A binder for this site on the tRNA-binding domain-containing protein from Protostomia had to cover exposed leucine and methionine side chains while accommodating nearby loops rich in lysine, arginine and backbone groups that need hydrogen bonds. All structures and binding effects described here were predicted by a model, and experiments might show something different.

Target sequence: MAGDEKRSVDVSLLDIRVGLITEAKKHEDADSLYVEQVDLGEDKPRTVVSGLVKHIPLEQMQNRRAVFLCNLKPAKMRGVLSEAMVMCASTEEKVEILEPPPDAVIGDRVTFEGYPAPDLKTDSDCVAKYKDAAMIIEGKGVVKAPSLKNVQIR

Starting minibinder, 65 residues: MSIADKLVEEYGESFREEAERLENMNEEELYKYLKEQGYNVEMYKEFDSREDIYYRIGNMYLLNQ

Predicted complex (target, then binder):
């Protein structure tokens, strides 16, 4: 579908996952920030900093399932590096953390109805690509599979 | 390389007009812009650098495309 194809290019770059806030605490140096440890199904939790103190009570942050944008450039907030972004709905007065469906599992990937998951593949020379763009290490070369060609990278 | 060039490199040429606008804002204009766009201004005041703010805006640009 033509309209969906235009939007899927930008949307397919997003890595949005279900995660679990395993511990939240107020940032020691900022009145409006929480510092959170988040299990995203990776080998280590990520630290996430969010501006939710005035909107969500601390007890409601604990052991909370939520939806996170995971492929953003990390940013420092009052000296703490934030490695993902908790996704919220908001108005001027109210902020709410988006809730995954009850059956969602930590690490599940959010997709958009009518749009494919991000399309990472190897090409006929085993080079890992996003569309036509090779994954590279600057000054050192391309990322490749040992032998598998034209397959999905998962 | 300018900040706008960095942002375009990260988020694509379609972001250039916005990136150039952001680069030319003073602090007061930036917070007014954030409020008008519906961002949580209180959170953005806690970022350590302006460049970190720009990257967060760029990430939201991708989400809203």
């Amino acid at each position: 579908m033509a309209g969906d194809e235009k939007r899927s290019v930008d949307v397919s770059l997003l890595d949005i996952r279900v995660g679990l806030i395993t511990e939240a605490k107020k940032h020691e140096d900022a009145d409006s920030l929480y510092v959170e440890q988040v299990d995203l199904g990776e080998d280590k939790p990520r630290t996430v900093v969010s501006g939710l103190v005035k909107h969500i009570p601390l007890e409601q942050m604990q052991n909370r399932r939520a939806v996170f944008l995971c492929n953003l450039k990390p940013a420092k907030m009052r000296g703490v590096l934030s490695e993902a972004m908790v996704m919220c709905a908001s108005t001027e007065e109210k902020v709410e953390i988006l809730e995954p469906p009850p059956d969602a599992v930590i690490g599940d990937r959010v997709t958009f109805e009518g749009y494919p998951a991000p399309d990472l593949k190897t090409d006929s020379d085993c080079v890992a690509k996003y569309k036509d763009a090779a994954m590279i290490i600057e000054g050192k070369g391309v990322v490749k599979a040992p032998s598998l060609k034209n397959v999905q990278i998962r | 390389m300018s900040i706008a060039d960095k942002l375009v490199e990260e988020y694509g040429e379609s972001f250039r007009e916005e990136a150039e606008r952001l680069e030319n804002m003073n602090e007061e204009e930036l917070y007014k812009y954030l409020k008008e766009q519906g961002y949580n201004v209180e959170m953005y005041k806690e970022f350590d650098s302006r460049e970190d703010i720009y990257y967060r805006i760029g990430n939201m640009y991708l989400l809203n495309q």

The binder initially met the target with helix 4, helix 5 and the loop between them, which ran along target residues Ala75 to Gly79. Each candidate was made from the template, meaning the best design up to that point. Edited positions always belong to the binder.

The first candidate combined Glu46Gly, Asp52Ala and Gln65Asn. Glu46, in helix 4, had lain against target Ala30 and Leu33 and held target Arg78 through a salt bridge and a backbone hydrogen bond. Asp52, in helix 5, had touched target Ala75, while terminal Gln65 had no steady partner. When binding was modelled, the result was a loss relative to the template. No reliable bound arrangement emerged. Glycine may have loosened the helix, although its effect was not isolated.

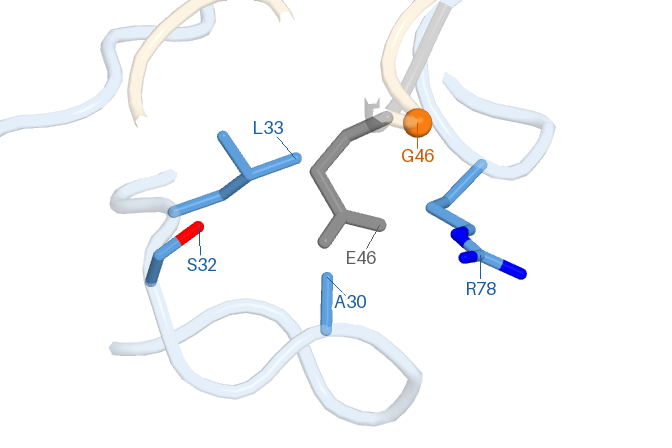
Glu46Gly laid onto the template's pose, with the old side chain in gray, the new residue in orange and target Ala30, Leu33 and Arg78 in blue. Dashes in these pictures mark polar contacts in a single prediction; the text follows the consensus of the predictions, so the two can differ.

Asn40Gly, Glu46Val and Asp48His changed that same glutamate and two loop residues. Asn40 had hydrogen-bonded to the backbone of target Gly51, and Asp48 to the backbones of target Lys76, Arg78 and Gly79. Together the edits lowered predicted affinity. The binder could not be placed with confidence, possibly because histidine could not reproduce the aspartate's hydrogen bonds.

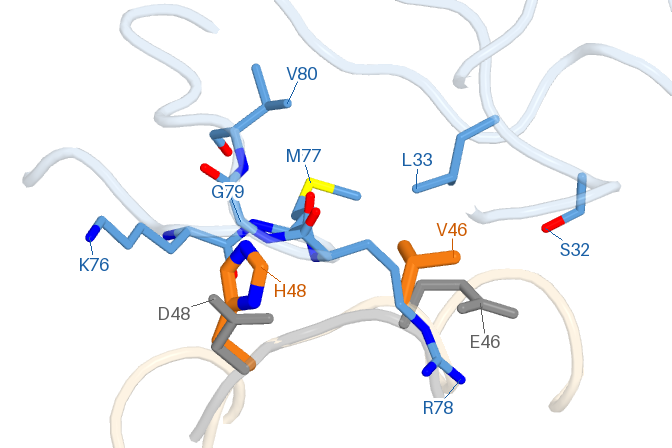
Glu46Val and Asp48His overlaid on the template's pose, near target Leu33, Lys76, Arg78 and Gly79.

Phe47Met replaced a loop aromatic that had rested on target Ala75 and Met77. In terms of predicted binding, it was neither a gain nor a loss, and it was not kept. Methionine retained only the Met77 contact, while the backbone of binder Gln37 gained a hydrogen bond to target Arg154. A flexible nonpolar chain apparently could stand in for the ring.

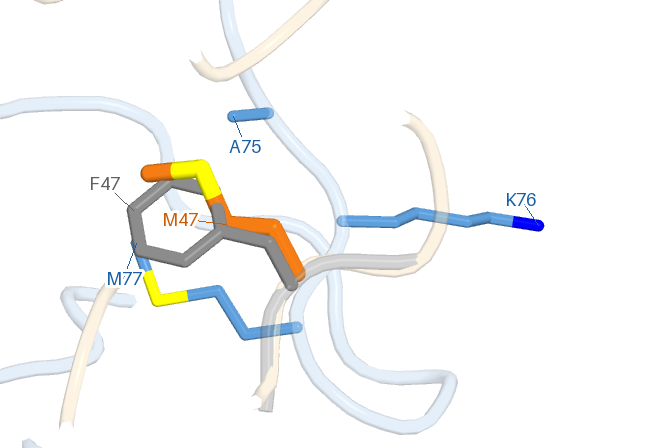
Phe47Met beside target Ala75, Lys76 and Met77.

Leu63Met altered a helix 5 residue that had leaned on target Leu14. The computed result was about parity, so the template stood. Methionine reached target Leu69, Met87 and Tyr130 instead, with a backbone hydrogen bond to the tyrosine, probably trading one hydrophobic contact for others of similar worth.

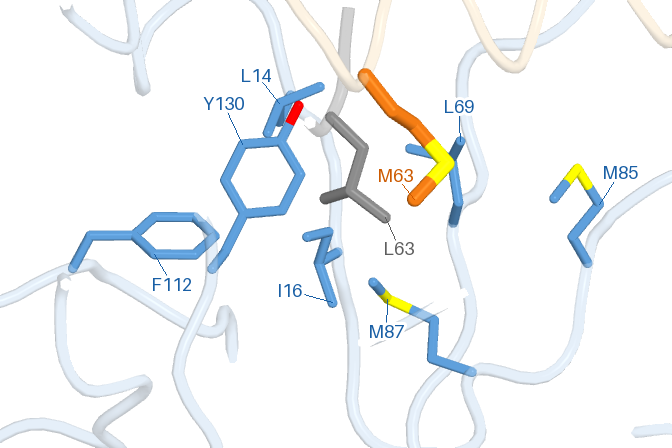
Leu63Met among target Leu14, Leu69, Met87 and Tyr130.

Lys35Gln, Glu42Met, Asp48Leu and Leu62His came together. Lys35 had lacked a stable contact, Glu42 had grazed target Ser32, Asp48 had bonded to the target's loop, and Leu62 had touched target Leu14. This set reduced expected affinity, and the complex was left uncertain. Leucine's side chain cannot accept hydrogen bonds, and histidine is rather polar for a hydrophobic patch, so either could have contributed.

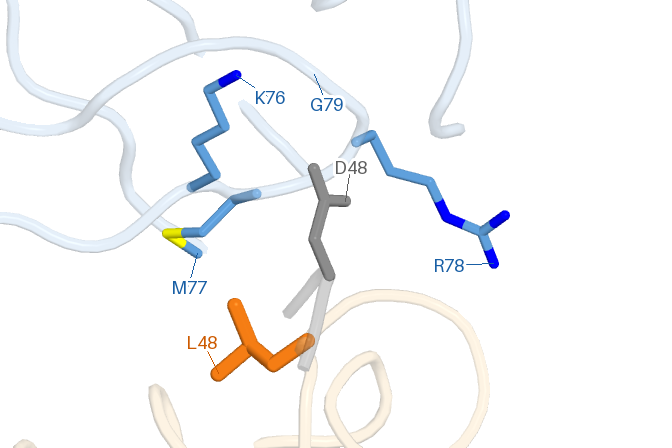
Asp48Leu overlaid on the template's pose, beside target Lys76 to Gly79.

The next candidate carried Glu42Ala, Glu46Arg, Asp52Asn and Met60His. The three acids had been near target Ser32, Arg78 and Ala75 respectively, and Met60, in helix 5, had lain against target Met85. For predicted binding, this was a step backward. No dependable placement was found. Removing three negative charges and adding a positive one plausibly suited these basic loops poorly.

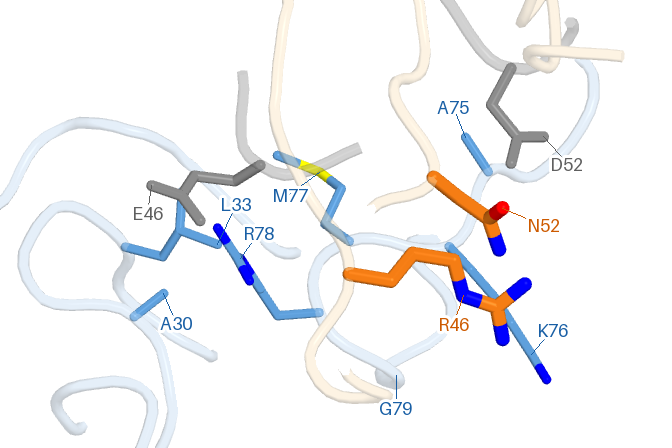
Glu46Arg and Asp52Asn overlaid on the template's pose, near target Leu33, Ala75 and Arg78.

Glu46Asp shortened the acid that had contacted target Ala30, Leu33 and Arg78. Modelled binding came out roughly level with the template, which was retained. Aspartate preserved the salt bridge and backbone bond but lost Ala30, and binder Glu10 came against target Lys73. The glutamate's extra reach seemed to matter little.

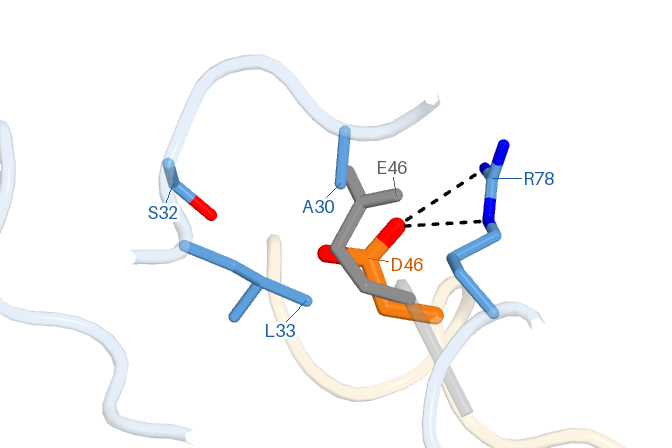
Glu46Asp with target Ala30, Leu33 and Arg78.

Lys35Arg, Asp48Tyr and Asp52Ser changed a helix 3 residue with no steady partner and both aspartates facing target Ala75 to Gly79. The combination weakened predicted binding and gave no trustworthy complex. Tyrosine may have been too bulky for the space beside the target backbone, though losing either charge could also have mattered.

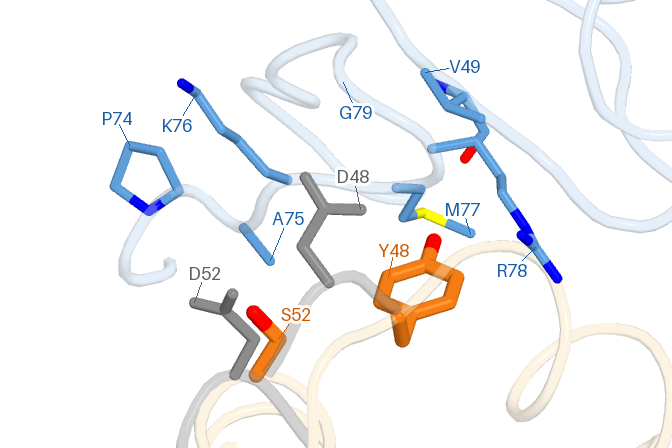
Asp48Tyr and Asp52Ser overlaid on the template's pose, near target Ala75, Lys76 and Arg78.

Glu46Ala removed the carboxylate that had paired with target Arg78, along with much of the chain touching target Ala30 and Leu33. In terms of predicted binding, it was a large improvement, and this candidate became the template. Alanine kept the Leu33 contact and the backbone bond to Arg78 but added nothing, so contacts did not explain the gain. Its preference for helices may have steadied that backbone, and the salt bridge was evidently dispensable.

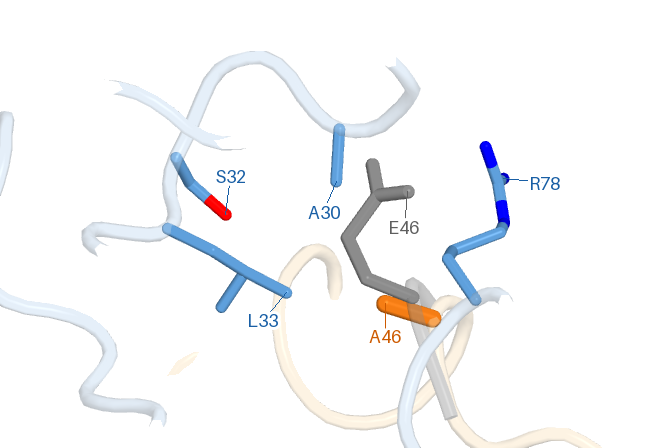
Glu46Ala with target Ala30, Leu33 and Arg78.

Met60Gln put an amide where methionine had rested on target Met85. The computed result was a large loss relative to the new template. The binder no longer had a well-defined position, suggesting that this arrangement relied on the nonpolar contact between the methionines.

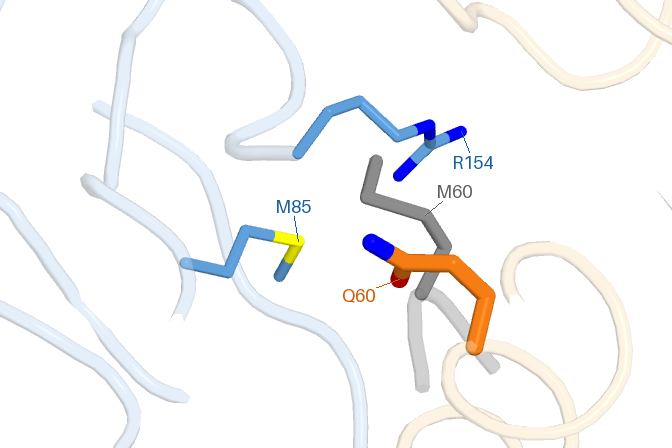
Met60Gln with target Met85 and Arg154.

Glu10Phe, Asn40Asp, Asn59Val and Met60Gln were then combined. In the template, Glu10 of helix 1 had only brushed target Lys73, as Asn40 had target Gly51, while Asn59 and Met60 had touched target Leu72 and Met85 respectively. These edits raised predicted affinity, and all four were carried forward.

The binder shifted. Phe10 met target Leu13 and Leu72, Val59 met target Leu69 and Leu72, and Gln60 lay against target Arg154, while Asp40 stayed marginal. Binder Tyr11 and Arg56 reached target Leu13 and Leu72 respectively, and binder Asp52 formed a salt bridge with target Lys73. Binder Met43, Ala46 and Tyr55 lost their respective contacts with target Met77, Leu33 and Lys73. The new hydrophobic cluster probably supported an arrangement in which Gln60 was acceptable, but no single edit could be credited.

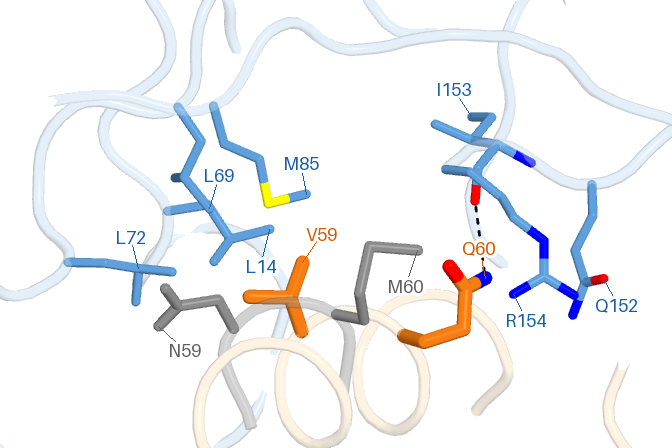
Asn59Val and Met60Gln among target Leu69, Leu72, Met85 and Arg154.

Ala46Asp, Gln60Leu and Gln65Glu followed. Ala46 and Gln65 had made backbone hydrogen bonds to target Arg78 and Lys131 respectively, and Gln60 had touched target Arg154. For modelled binding, this was a step back. Asp46 restored the Arg78 salt bridge and Leu60 stayed on Arg154, but Glu65 lost its hydrogen bond. Although contacts appeared elsewhere, binder Phe10 left target Leu72, and binder Tyr11 and Leu62 left target Leu13, which may have outweighed the additions.

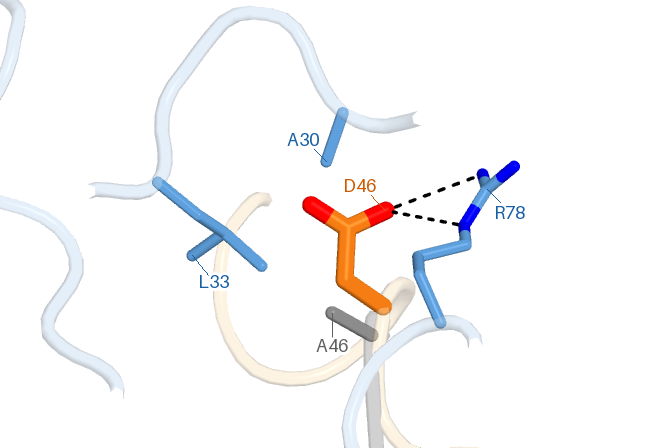
Ala46Asp with target Ala30, Leu33 and Arg78.

Another candidate carried Lys45Leu, Asp52Glu, Gln60Val and Leu63His. Lys45 had skimmed target Arg78, Asp52 had engaged target Lys73 and Ala75, Gln60 had met target Arg154, and Leu63 had sat against target Leu14 and Ile153. The predicted result was a severe loss of binding, with no reliable complex. Polar histidine in a nonpolar patch and a longer acid at position 52 were both plausible causes.

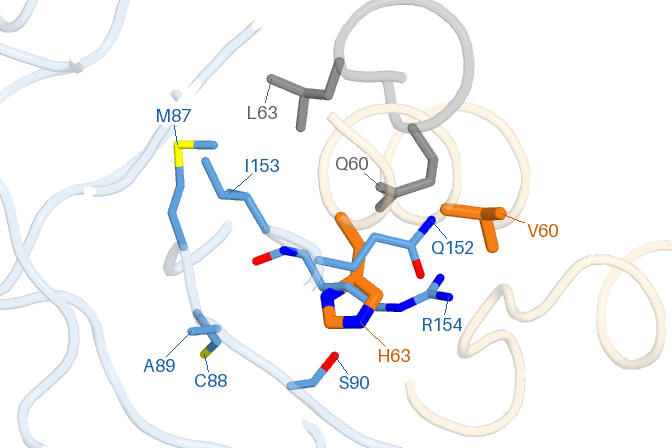
Leu63His and Gln60Val overlaid on the template's pose, near target Met87, Ile153 and Arg154.

Tyr11Gly, Gln37Ala, Glu51Lys and Asp52Thr were tried together. Tyr11 had covered target Leu13, Gln37 had made glancing contact with target Arg154, and Glu51 had grazed target Lys73, the salt-bridge partner of Asp52. The edits sharply lowered expected affinity and left the placement unresolved. Losing an aromatic contact while making the surface opposite a lysine more positive probably contributed.

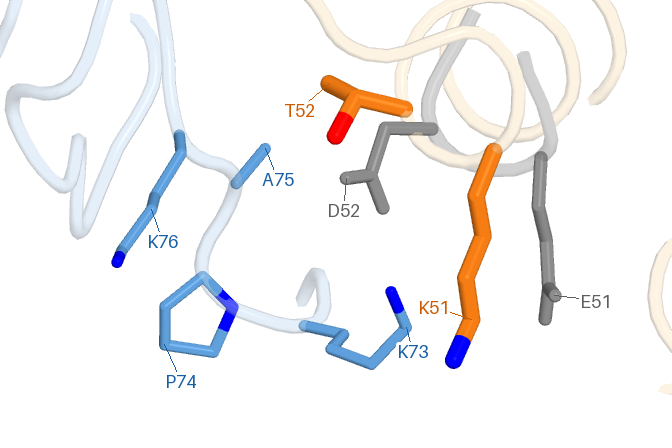
Asp52Thr and Glu51Lys overlaid on the template's pose, beside target Lys73 to Lys76.

Ser14Pro, Gln37Met, Asp52Glu and Gln60Ala came next. Ser14 and Gln37 had lightly touched target Val9 and Arg154 respectively, while Asp52 had paired with target Lys73 and Gln60 had leaned on Arg154. In terms of predicted binding, this was a long step backward. Glu52 kept target Ala75 but lost the salt bridge, Ala60 had no steady partner, and binder Phe10 left target Leu13. New contacts, including Pro14 with target Arg7 and Val9, apparently did not compensate, and proline may also have disturbed helix 2.

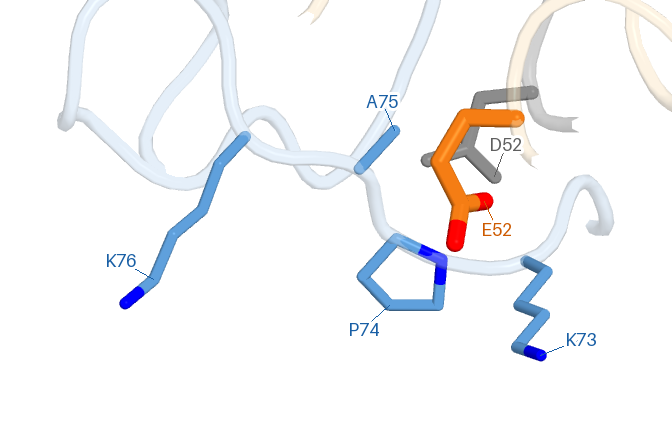
Asp52Glu beside target Lys73 and Ala75.

Met1Gln, Gln37Glu and Met43Glu changed the unengaged first residue, a helix 3 residue grazing target Arg154, and a helix 4 residue resting on target Gly51. The modelled result was a gain in binding over the template, and the edits were kept. Glu43 touched target Leu33 and Gly51 and hydrogen-bonded to the latter's backbone, while the backbone of Glu37 bonded to Arg154. Gln1 remained free, and binder Arg56 lost target Leu72. The new hydrogen bonds and added negative charge may both have helped.

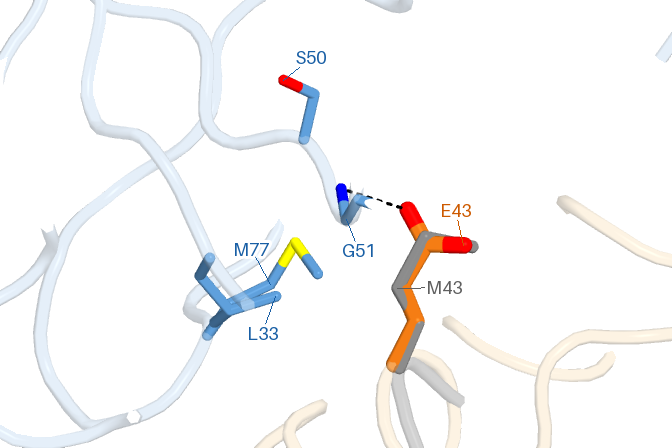
Met43Glu among target Leu33, Ser50, Gly51 and Met77.

That candidate was the best overall, with predicted binding far better than the start and a confidently modelled interface. It carried Met1Gln, Glu10Phe, Gln37Glu, Asn40Asp, Met43Glu, Glu46Ala, Asn59Val and Met60Gln.

Final sequence: QSIADKLVEFYGESFREEAERLENMNEEELYKYLKEEGYDVEEYKAFDSREDIYYRIGVQYLLNQ

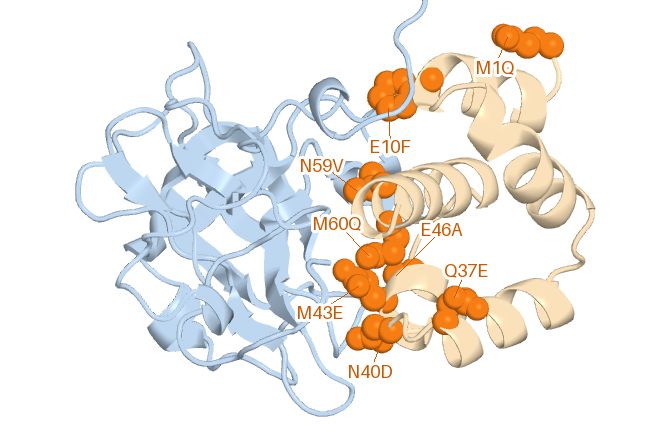
The whole final complex, with the target in pale blue, the binder in pale orange and side chains that differ from the start as orange spheres.

The predictions favored hydrophobic cover for target Leu13, Leu14, Leu69, Leu72 and Ile153, supplied by binder aromatics at 10 and 11, valine at 59 and leucines at 62 and 63. Along target Ala75 to Gly79, they favored backbone pairing, with alanine at binder position 46 (the only gain traced to a single edit), a nonpolar residue at 47 and aspartate at 48. Acids suited the surrounding surface, where binder Asp52 and Glu42 paired with target Lys73 and Lys54, and binder Glu43 bonded to target Gly51. Position 60 depended on context: methionine against target Met85 suited the original arrangement, whereas in the final one glutamine touched target Arg154 and bonded to the backbone of target Ile153.

The predictions argued against replacing binder Asp48 or Asp52, putting histidine at 62 or 63, or adding positive charge opposite the basic loops, although each warning rested on combined edits. They also gave no reason to insist on a salt bridge to target Arg78, where a small helix-forming residue that kept the backbone hydrogen bond was preferred.